Edits to a minibinder against a Saccharibacteria NUDIX protein

The target was a NUDIX domain-containing protein from Candidatus Saccharibacteria.

Target sequence: MIAGNIIHKKSAGGIVYSSGKFLTLHVTKYGEVVFPKGTIELGETPEQAAVREIAEETGYRVRIKVPLGKVSYEFDEDDGNRYRKTVHYYLFGLIDENEQPKPNREDHENDEGIENLWLSFDDAVTRLTHNESKEKLQKAAGLLNDD

Starting binder: MTEKRFMEFFKFLNQAEDAMDALAEAGISKADQRGLQQLWDQMAVALFKRNEAATDRVKGLIIREIRRLQ

Predicted structure:
Amino acid sequence: MIAGNIIHKKSAGGIVYSSGKFLTLHVTKYGEVVFPKGTIELGETPEQAAVREIAEETGYRVRIKVPLGKVSYEFDEDDGNRYRKTVHYYLFGLIDENEQPKPNREDHENDEGIENLWLSFDDAVTRLTHNESKEKLQKAAGLLNDD
Amino acid sequence: MTEKRFMEFFKFLNQAEDAMDALAEAGISKADQRGLQQLWDQMAVALFKRNEAATDRVKGLIIREIRRLQ
Repeated sequence: MIAGNIIHKKSAGGIVYSSGKFLTLHVTKYGEVVFPKGTIELGETPEQAAVREIAEETGYRVRIKVPLGKVSYEFDEDDGNRYRKTVHYYLFGLIDENEQPKPNREDHENDEGIENLWLSFDDAVTRLTHNESKEKLQKAAGLLNDD
Repeated sequence: MTEKRFMEFFKFLNQAEDAMDALAEAGISKADQRGLQQLWDQMAVALFKRNEAATDRVKGLIIREIRRLQ
């Protein structure tokens, strides 16, 4: 008997770079530092979802620079199913570097103490919670430093 | 490079990554997976630098390699 199907969960987000710094989110309730990302909705492309999620979570309007590729990982849940989560990453710049951000965060996000955190490369390497985030940061930094 | 061309290449990179995942699921060799990834990365670099000719050339290489591996 084959136990459960693999269920795919898809998210998109990215790395916003401006003036030598990278945009992250500090989730103070859990002590985590992450890049903005969220679920891709039906009918959205991954890049549309990333732009929307960045605007919602951070309040910044962004312009796509290049794809950074996907990260996938699998995990099992108590429902007997195996899940594969894929996160699409993109590199972004700000549309307007002088615009004050006005995030449209959900109530549970406000309860978690989510705040924008602009970090240098060195600080982001140290503080990002997840290795896949660090890997995408390294890729973005490589592109930005190549000139 | 025009905005229209940029977005066409951008969309292609996303679609190519889906095809590469399907090929990996179908069991192509790790060497072939690395080769495709290297081409994908080269195209992304060319696109980031707005080098239209290089971007288009590597796109062609990716298409040819995907067809060979299918």

All structures and effects on binding described here were computed, so they are plausible estimates rather than measurements.

The first step was A44K, in the binder's second helix, where the alanine only grazed the target's Val66 and Pro67. The prediction was a far worse binder. The complex could no longer be modelled with confidence, so there were no contacts to read, but the new lysine may have been repelled by the target's nearby Lys139.

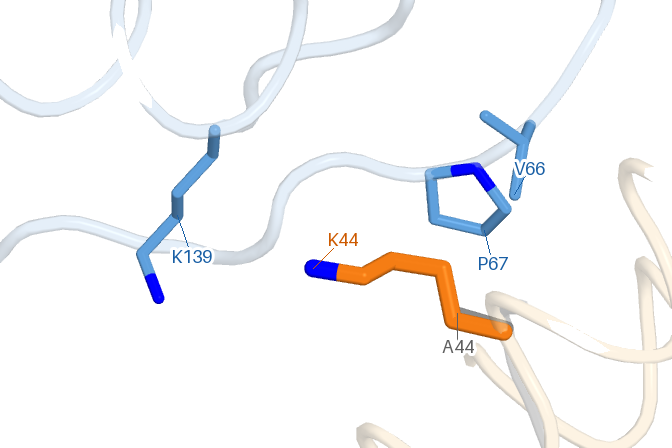
A44K beside target Val66, Pro67 and Lys139, with the old side chain in gray, the new one in orange and target residues in blue. In every panel, a dashed line is a polar contact in that particular model; only those that persist from model to model count as bonds in the text.

F10K replaced a ring in the first helix that rested against the target's Glu47, Ile64, Val66, Pro67 and Tyr90. With it in place, the binder was predicted to fall far short of the parent. No reliable binding arrangement emerged. Presumably lysine could not replace a broad ring on this largely nonpolar patch, and burying its charge was costly.

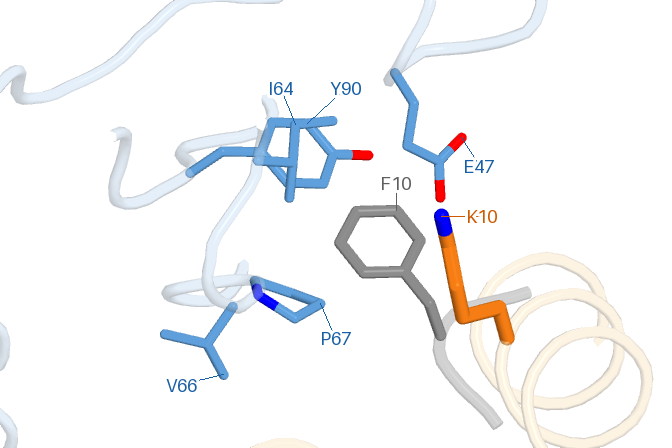
F10K with target Glu47, Ile64, Val66, Pro67 and Tyr90.

E25K reversed the charge of a first-helix glutamate that formed a salt bridge with the target's Arg84. Computed binding came out about level with the parent, which was kept. The lysine found no lasting partner, and the binder's Asn14 lost its hydrogen bond to target Tyr90. The salt bridge was evidently worth little, as is common for exposed ion pairs.

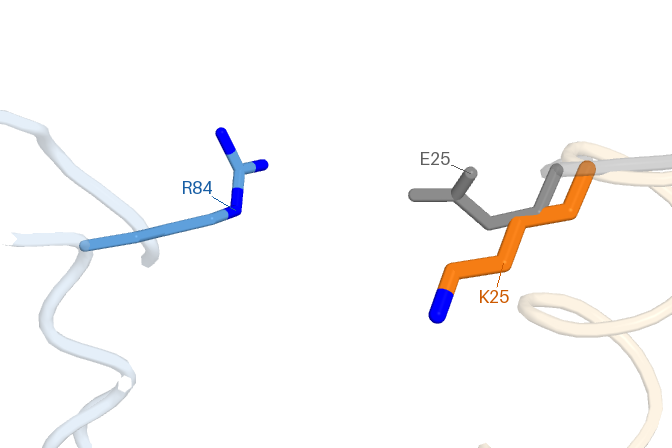
E25K and target Arg84.

L47F enlarged a second-helix leucine that just brushed the target's Pro67. According to the prediction, this variant bound worse than the parent. The ring made only glancing contact with target Lys65. The binder's Phe9 reached Pro67 and its Lys49 hydrogen-bonded to the backbone of target Asp146, but its Phe10 left target Val66 and its Asn14 lost the bond to Tyr90. The extra bulk probably disturbed the neighbouring fit.

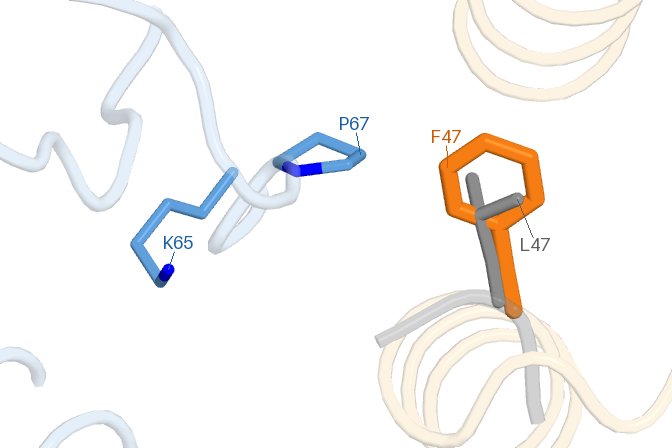
L47F with target Lys65 and Pro67.

L13W put tryptophan in place of a first-helix leucine lying against the target's Pro67. The edit severely compromised predicted affinity. The binder's placement became uncertain, and my guess is that the indole was too large for the space over the target's strand.

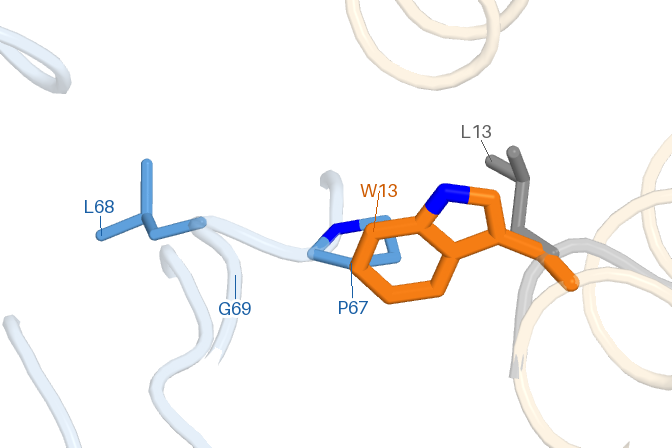
L13W with target Pro67, Leu68 and Gly69.

Next came E17N. This first-helix glutamate lay along the target's Gly69 and Lys70 and hydrogen-bonded to the Lys70 backbone. The outcome was a far worse binder in the model, with no dependable docking. Asparagine is both shorter and neutral, and this step alone could not say which difference mattered.

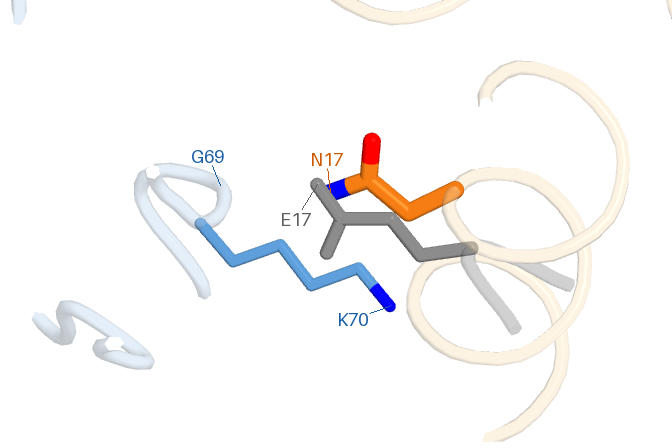
E17N with target Gly69 and Lys70.

E25H again changed the glutamate paired with the target's Arg84. With histidine there, the binder appeared to match the parent in predicted binding, and the edit was not kept. The histidine made no persistent contact, while the binder's Lys49 gained a hydrogen bond to the backbone of target Asp146. Once more, the ion pair looked dispensable.

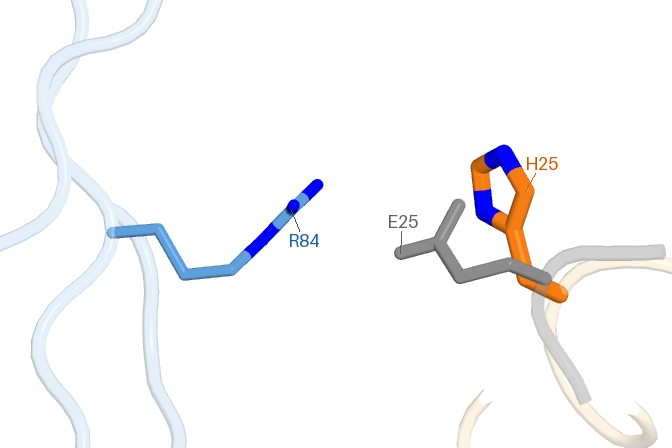
E25H and target Arg84.

V45K changed a second-helix valine that touched the target's Leu143. Modelled binding showed a gain over the parent, and the variant became the new parent. The lysine still lay against Leu143, and the binder's Asn14 lost its bond to target Tyr90, so the contacts did not explain the gain. A polar side chain may simply have suited this spot near the target's acidic C-terminal tail better than valine did.

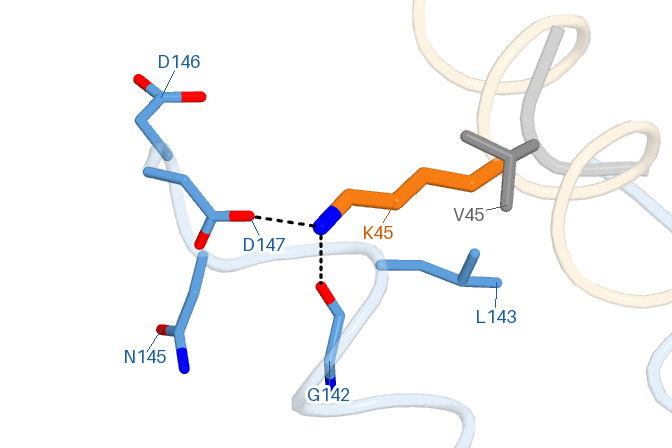
V45K with target Gly142, Leu143, Asn145, Asp146 and Asp147.

F6R replaced a first-helix phenylalanine that scarcely reached the target's Lys65. The variant was predicted to bind better than the parent and was carried forward. Arg6 hydrogen-bonded to the backbone of target Ile64 and Lys65, and the binder's Leu47 settled against target Val66, although its Phe10 drew away from Tyr90 and its Phe48 from Leu144. A guanidinium group is a good donor for exposed backbone carbonyls, which likely made it more useful than an underused ring.

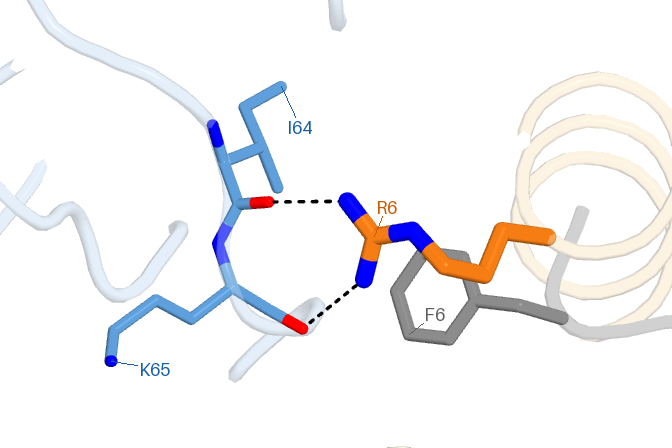
F6R with target Ile64 and Lys65.

T2S altered the loop at the binder's N-terminus, where the threonine had no regular contact with the target. The edit left predicted affinity about where it was and was set aside. Serine was equally uninvolved, as one might expect away from the interface. The binder's Phe48 regained target Leu144, to no evident benefit.

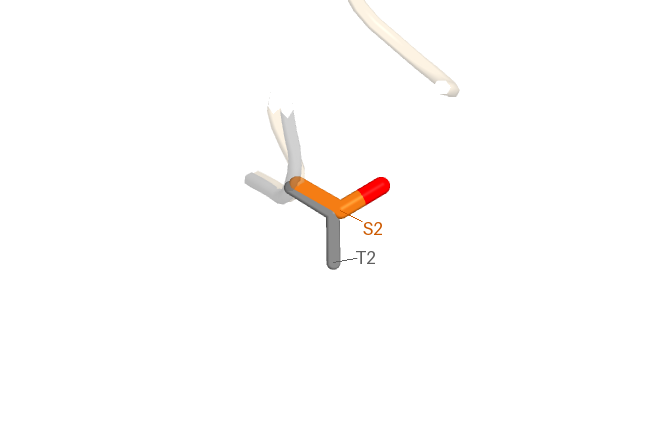
T2S, with no target residue close enough to be drawn.

N14R lengthened a first-helix asparagine that hydrogen-bonded to the target's Glu47. This gave a better binder by prediction, and it became the parent. Arg14 formed a salt bridge with Glu47 and lay against both that residue and target Pro46, at the start of a helix. The likely advantage was that one side chain now supplied both a complementary charge and a long surface for packing.

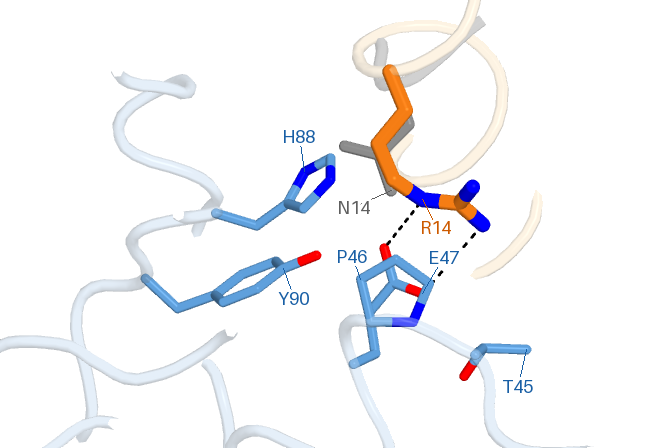
N14R with target Thr45, Pro46, Glu47, His88 and Tyr90.

A44E returned to the binder alanine that grazed the target's Val66 and Pro67. With glutamate in place, the binder was expected to perform about as well as the parent, which stayed. Glu44 lay against target Lys139 and Leu143 and formed a salt bridge with the lysine, while the binder's Trp40 lost touch with target Pro67, perhaps offsetting that. Since a long acidic side chain was tolerated, charge seemed a likelier cause than size for the A44K result, though the parents differed.

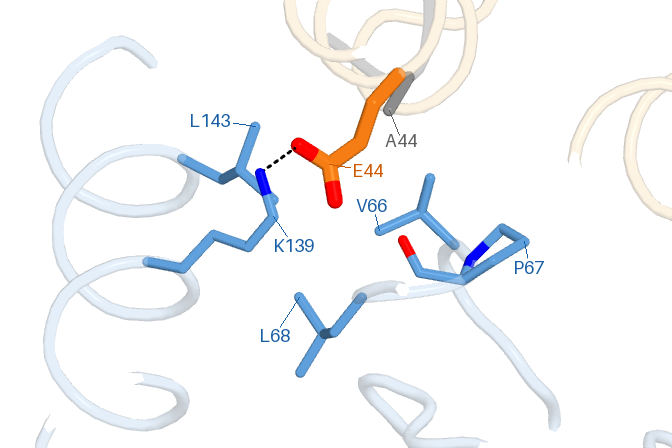
A44E with target Val66, Pro67, Leu68, Lys139 and Leu143.

E17D shortened the glutamate that ran along the target's Gly69 and Lys70 and bonded to the Lys70 backbone. The computed result was rough parity with the parent, and glutamate was retained. Asp17 gave up Gly69 but kept both the hydrogen bond and the packing with Lys70. Aspartate is about the size of asparagine, so E17N probably suffered from losing the carboxylate rather than the length, with the caveat that it was made in an earlier parent.

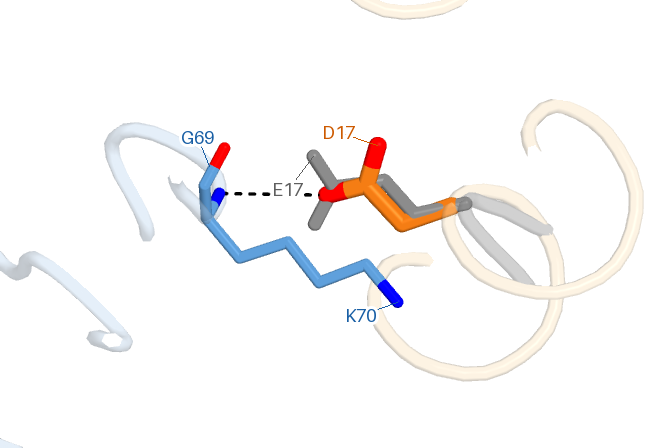
E17D with target Gly69 and Lys70.

L47V trimmed the binder leucine that now rested against the target's Val66. According to the prediction, the variant bound much like the parent, and it was not adopted. Valine kept the Val66 contact. Taken with L47F, this suggested room for a modest aliphatic side chain, but not comfortably for a ring.

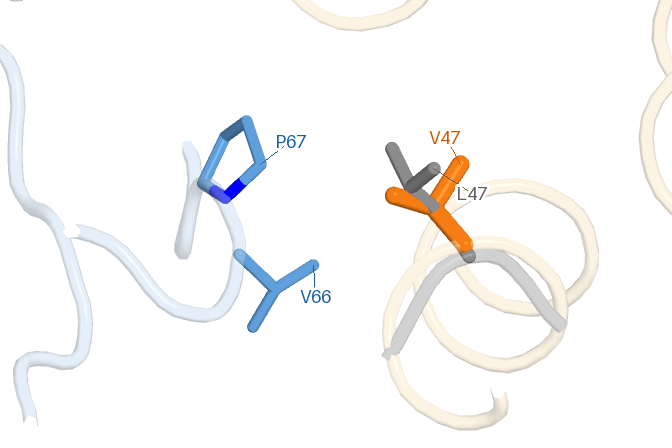
L47V with target Val66 and Pro67.

D41N removed the charge from a second-helix aspartate in a salt bridge with the target's Lys139. The edit essentially spared predicted affinity, and the parent stood. Asn41 hydrogen-bonded to the same lysine, so a neutral polar partner was apparently enough here.

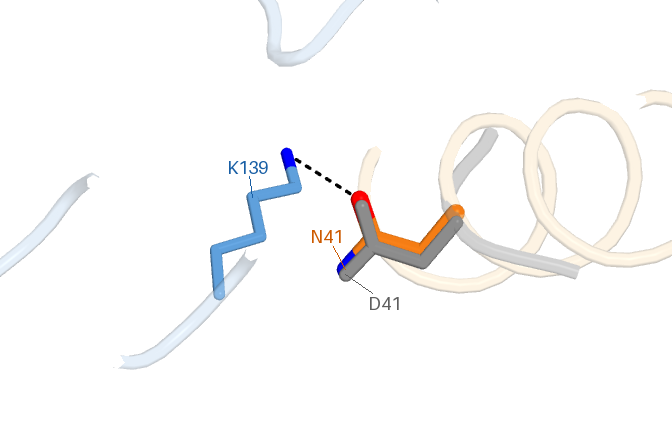
D41N and target Lys139.

K45N changed the lysine introduced earlier, which in the current parent touched the target's Leu143 and Asp146 and formed a salt bridge with the latter. The model indicated no real change in binding, and lysine stayed. Asn45 kept only Leu143, while the binder's Glu25 paired with target Arg84 again and its Phe48 reached target Asp147. Those contacts may have compensated, but the result also suggested that V45K had helped through polarity more than positive charge.

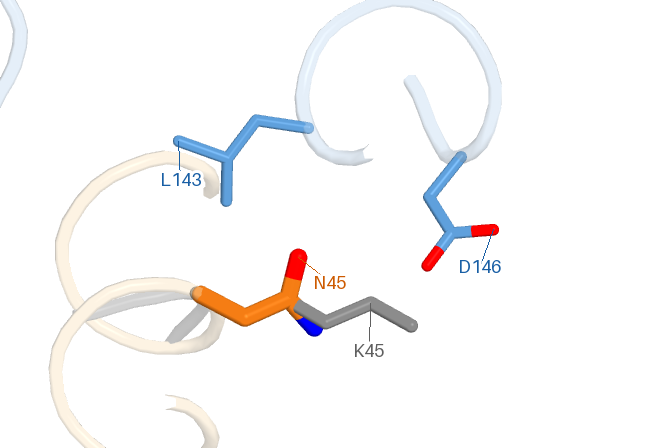
K45N with target Leu143 and Asp146.

F48L replaced a second-helix ring nestled among the target's Lys65, Val66, Leu91 and Leu143. With leucine in place, the binder was predicted to roughly equal the parent, so phenylalanine remained. Leu48 kept all those neighbours and added target Leu144. The binder's Ala44 also met Leu143, and its Lys45 hydrogen-bonded to the backbone of target Gly142 and Asn145. This site seemed to need hydrophobic bulk without requiring aromaticity.

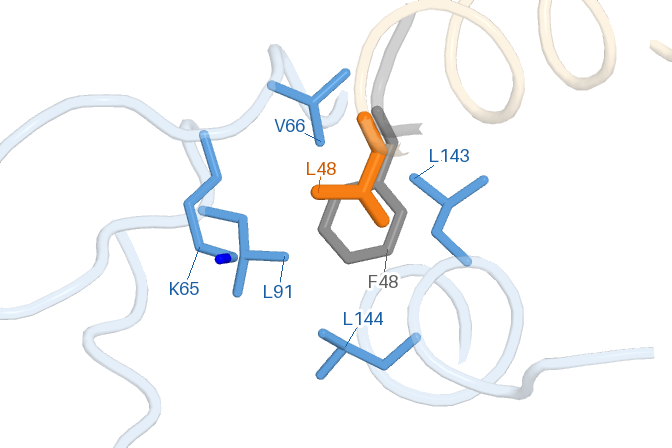
F48L with target Lys65, Val66, Leu91, Leu143 and Leu144.

M7F exchanged a first-helix methionine lying against the target's Glu47. Predicted binding was on a par with the parent, and the edit was dropped. Phenylalanine touched the same glutamate and found nothing new, so the ring presumably had little to add.

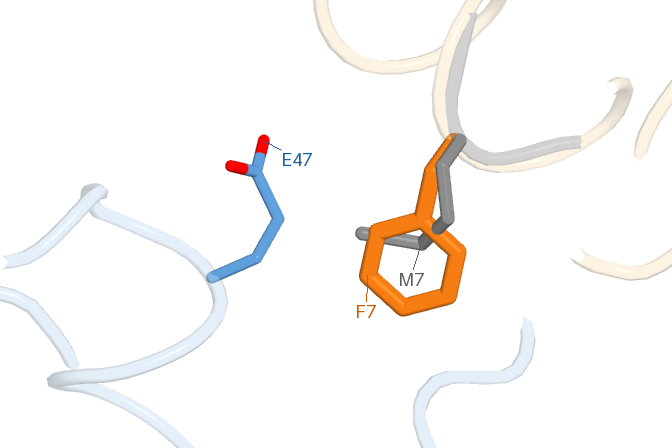
M7F and target Glu47.

F10Y added a hydroxyl to the binder ring that covered the target's Glu47, Ile64, Val66 and Pro67. The variant was computed to bind about as well as the parent and was not taken up. Tyr10 kept Glu47, Ile64 and Pro67 but lost Val66, and the binder's Arg6 lost its bond to the backbone of target Lys65. Set beside F10K, this implied that the ring mattered and the hydroxyl was merely tolerated.

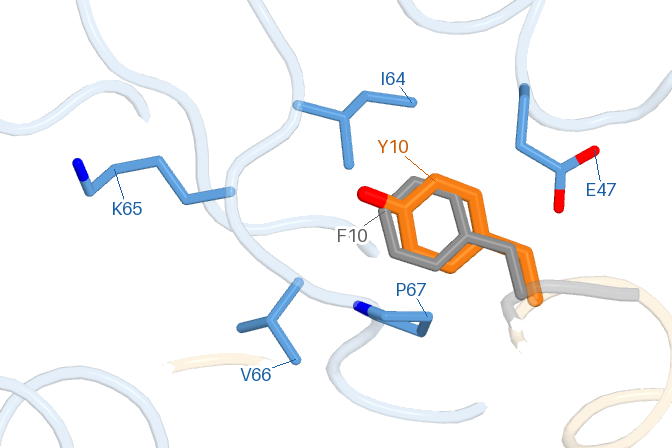
F10Y with target Glu47, Ile64, Lys65, Val66 and Pro67.

The best design overall carried V45K, F6R and N14R. It was predicted to bind far better than the starting design, with a confidently modelled interface.

Final binder: MTEKRRMEFFKFLRQAEDAMDALAEAGISKADQRGLQQLWDQMAKALFKRNEAATDRVKGLIIREIRRLQ

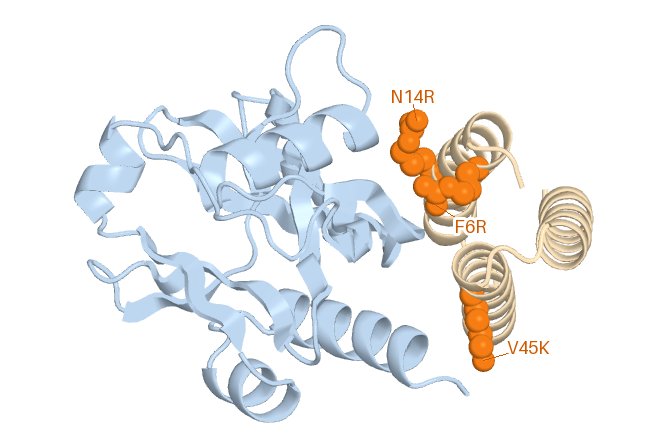
The whole final complex, with the target in pale blue, the binder in pale orange and the side chains that differ from the start as orange spheres.

The predictions favor a binder that covers the target's strand from Ile64 to Lys70 with well-fitted nonpolar side chains. On the binder, that means an aromatic ring at position 10, leucine rather than tryptophan at 13, a modest aliphatic residue at 47, and phenylalanine or leucine at 48, reaching toward target Leu91 and Leu143. The binder's Trp40 also covered this strand, but was never edited.

Around that core, they favor a carboxylate at binder position 17 for the backbone of target Lys70, arginine at 6 for the backbone of target Ile64 and Lys65, arginine at 14 for target Glu47, and a polar residue at 45. The binder's Asp18 and Asp21 paired with target Lys70, and its Lys49 with target Asp146, though none was tested. Binder positions 2, 7, 25 and 41 were indifferent to the edits tried, so a salt bridge was no guarantee of importance. The changes the predictions argue against are lysine at 10 or 44, a bulky ring at 13 or 47, and a neutral amide in place of the acid at 17.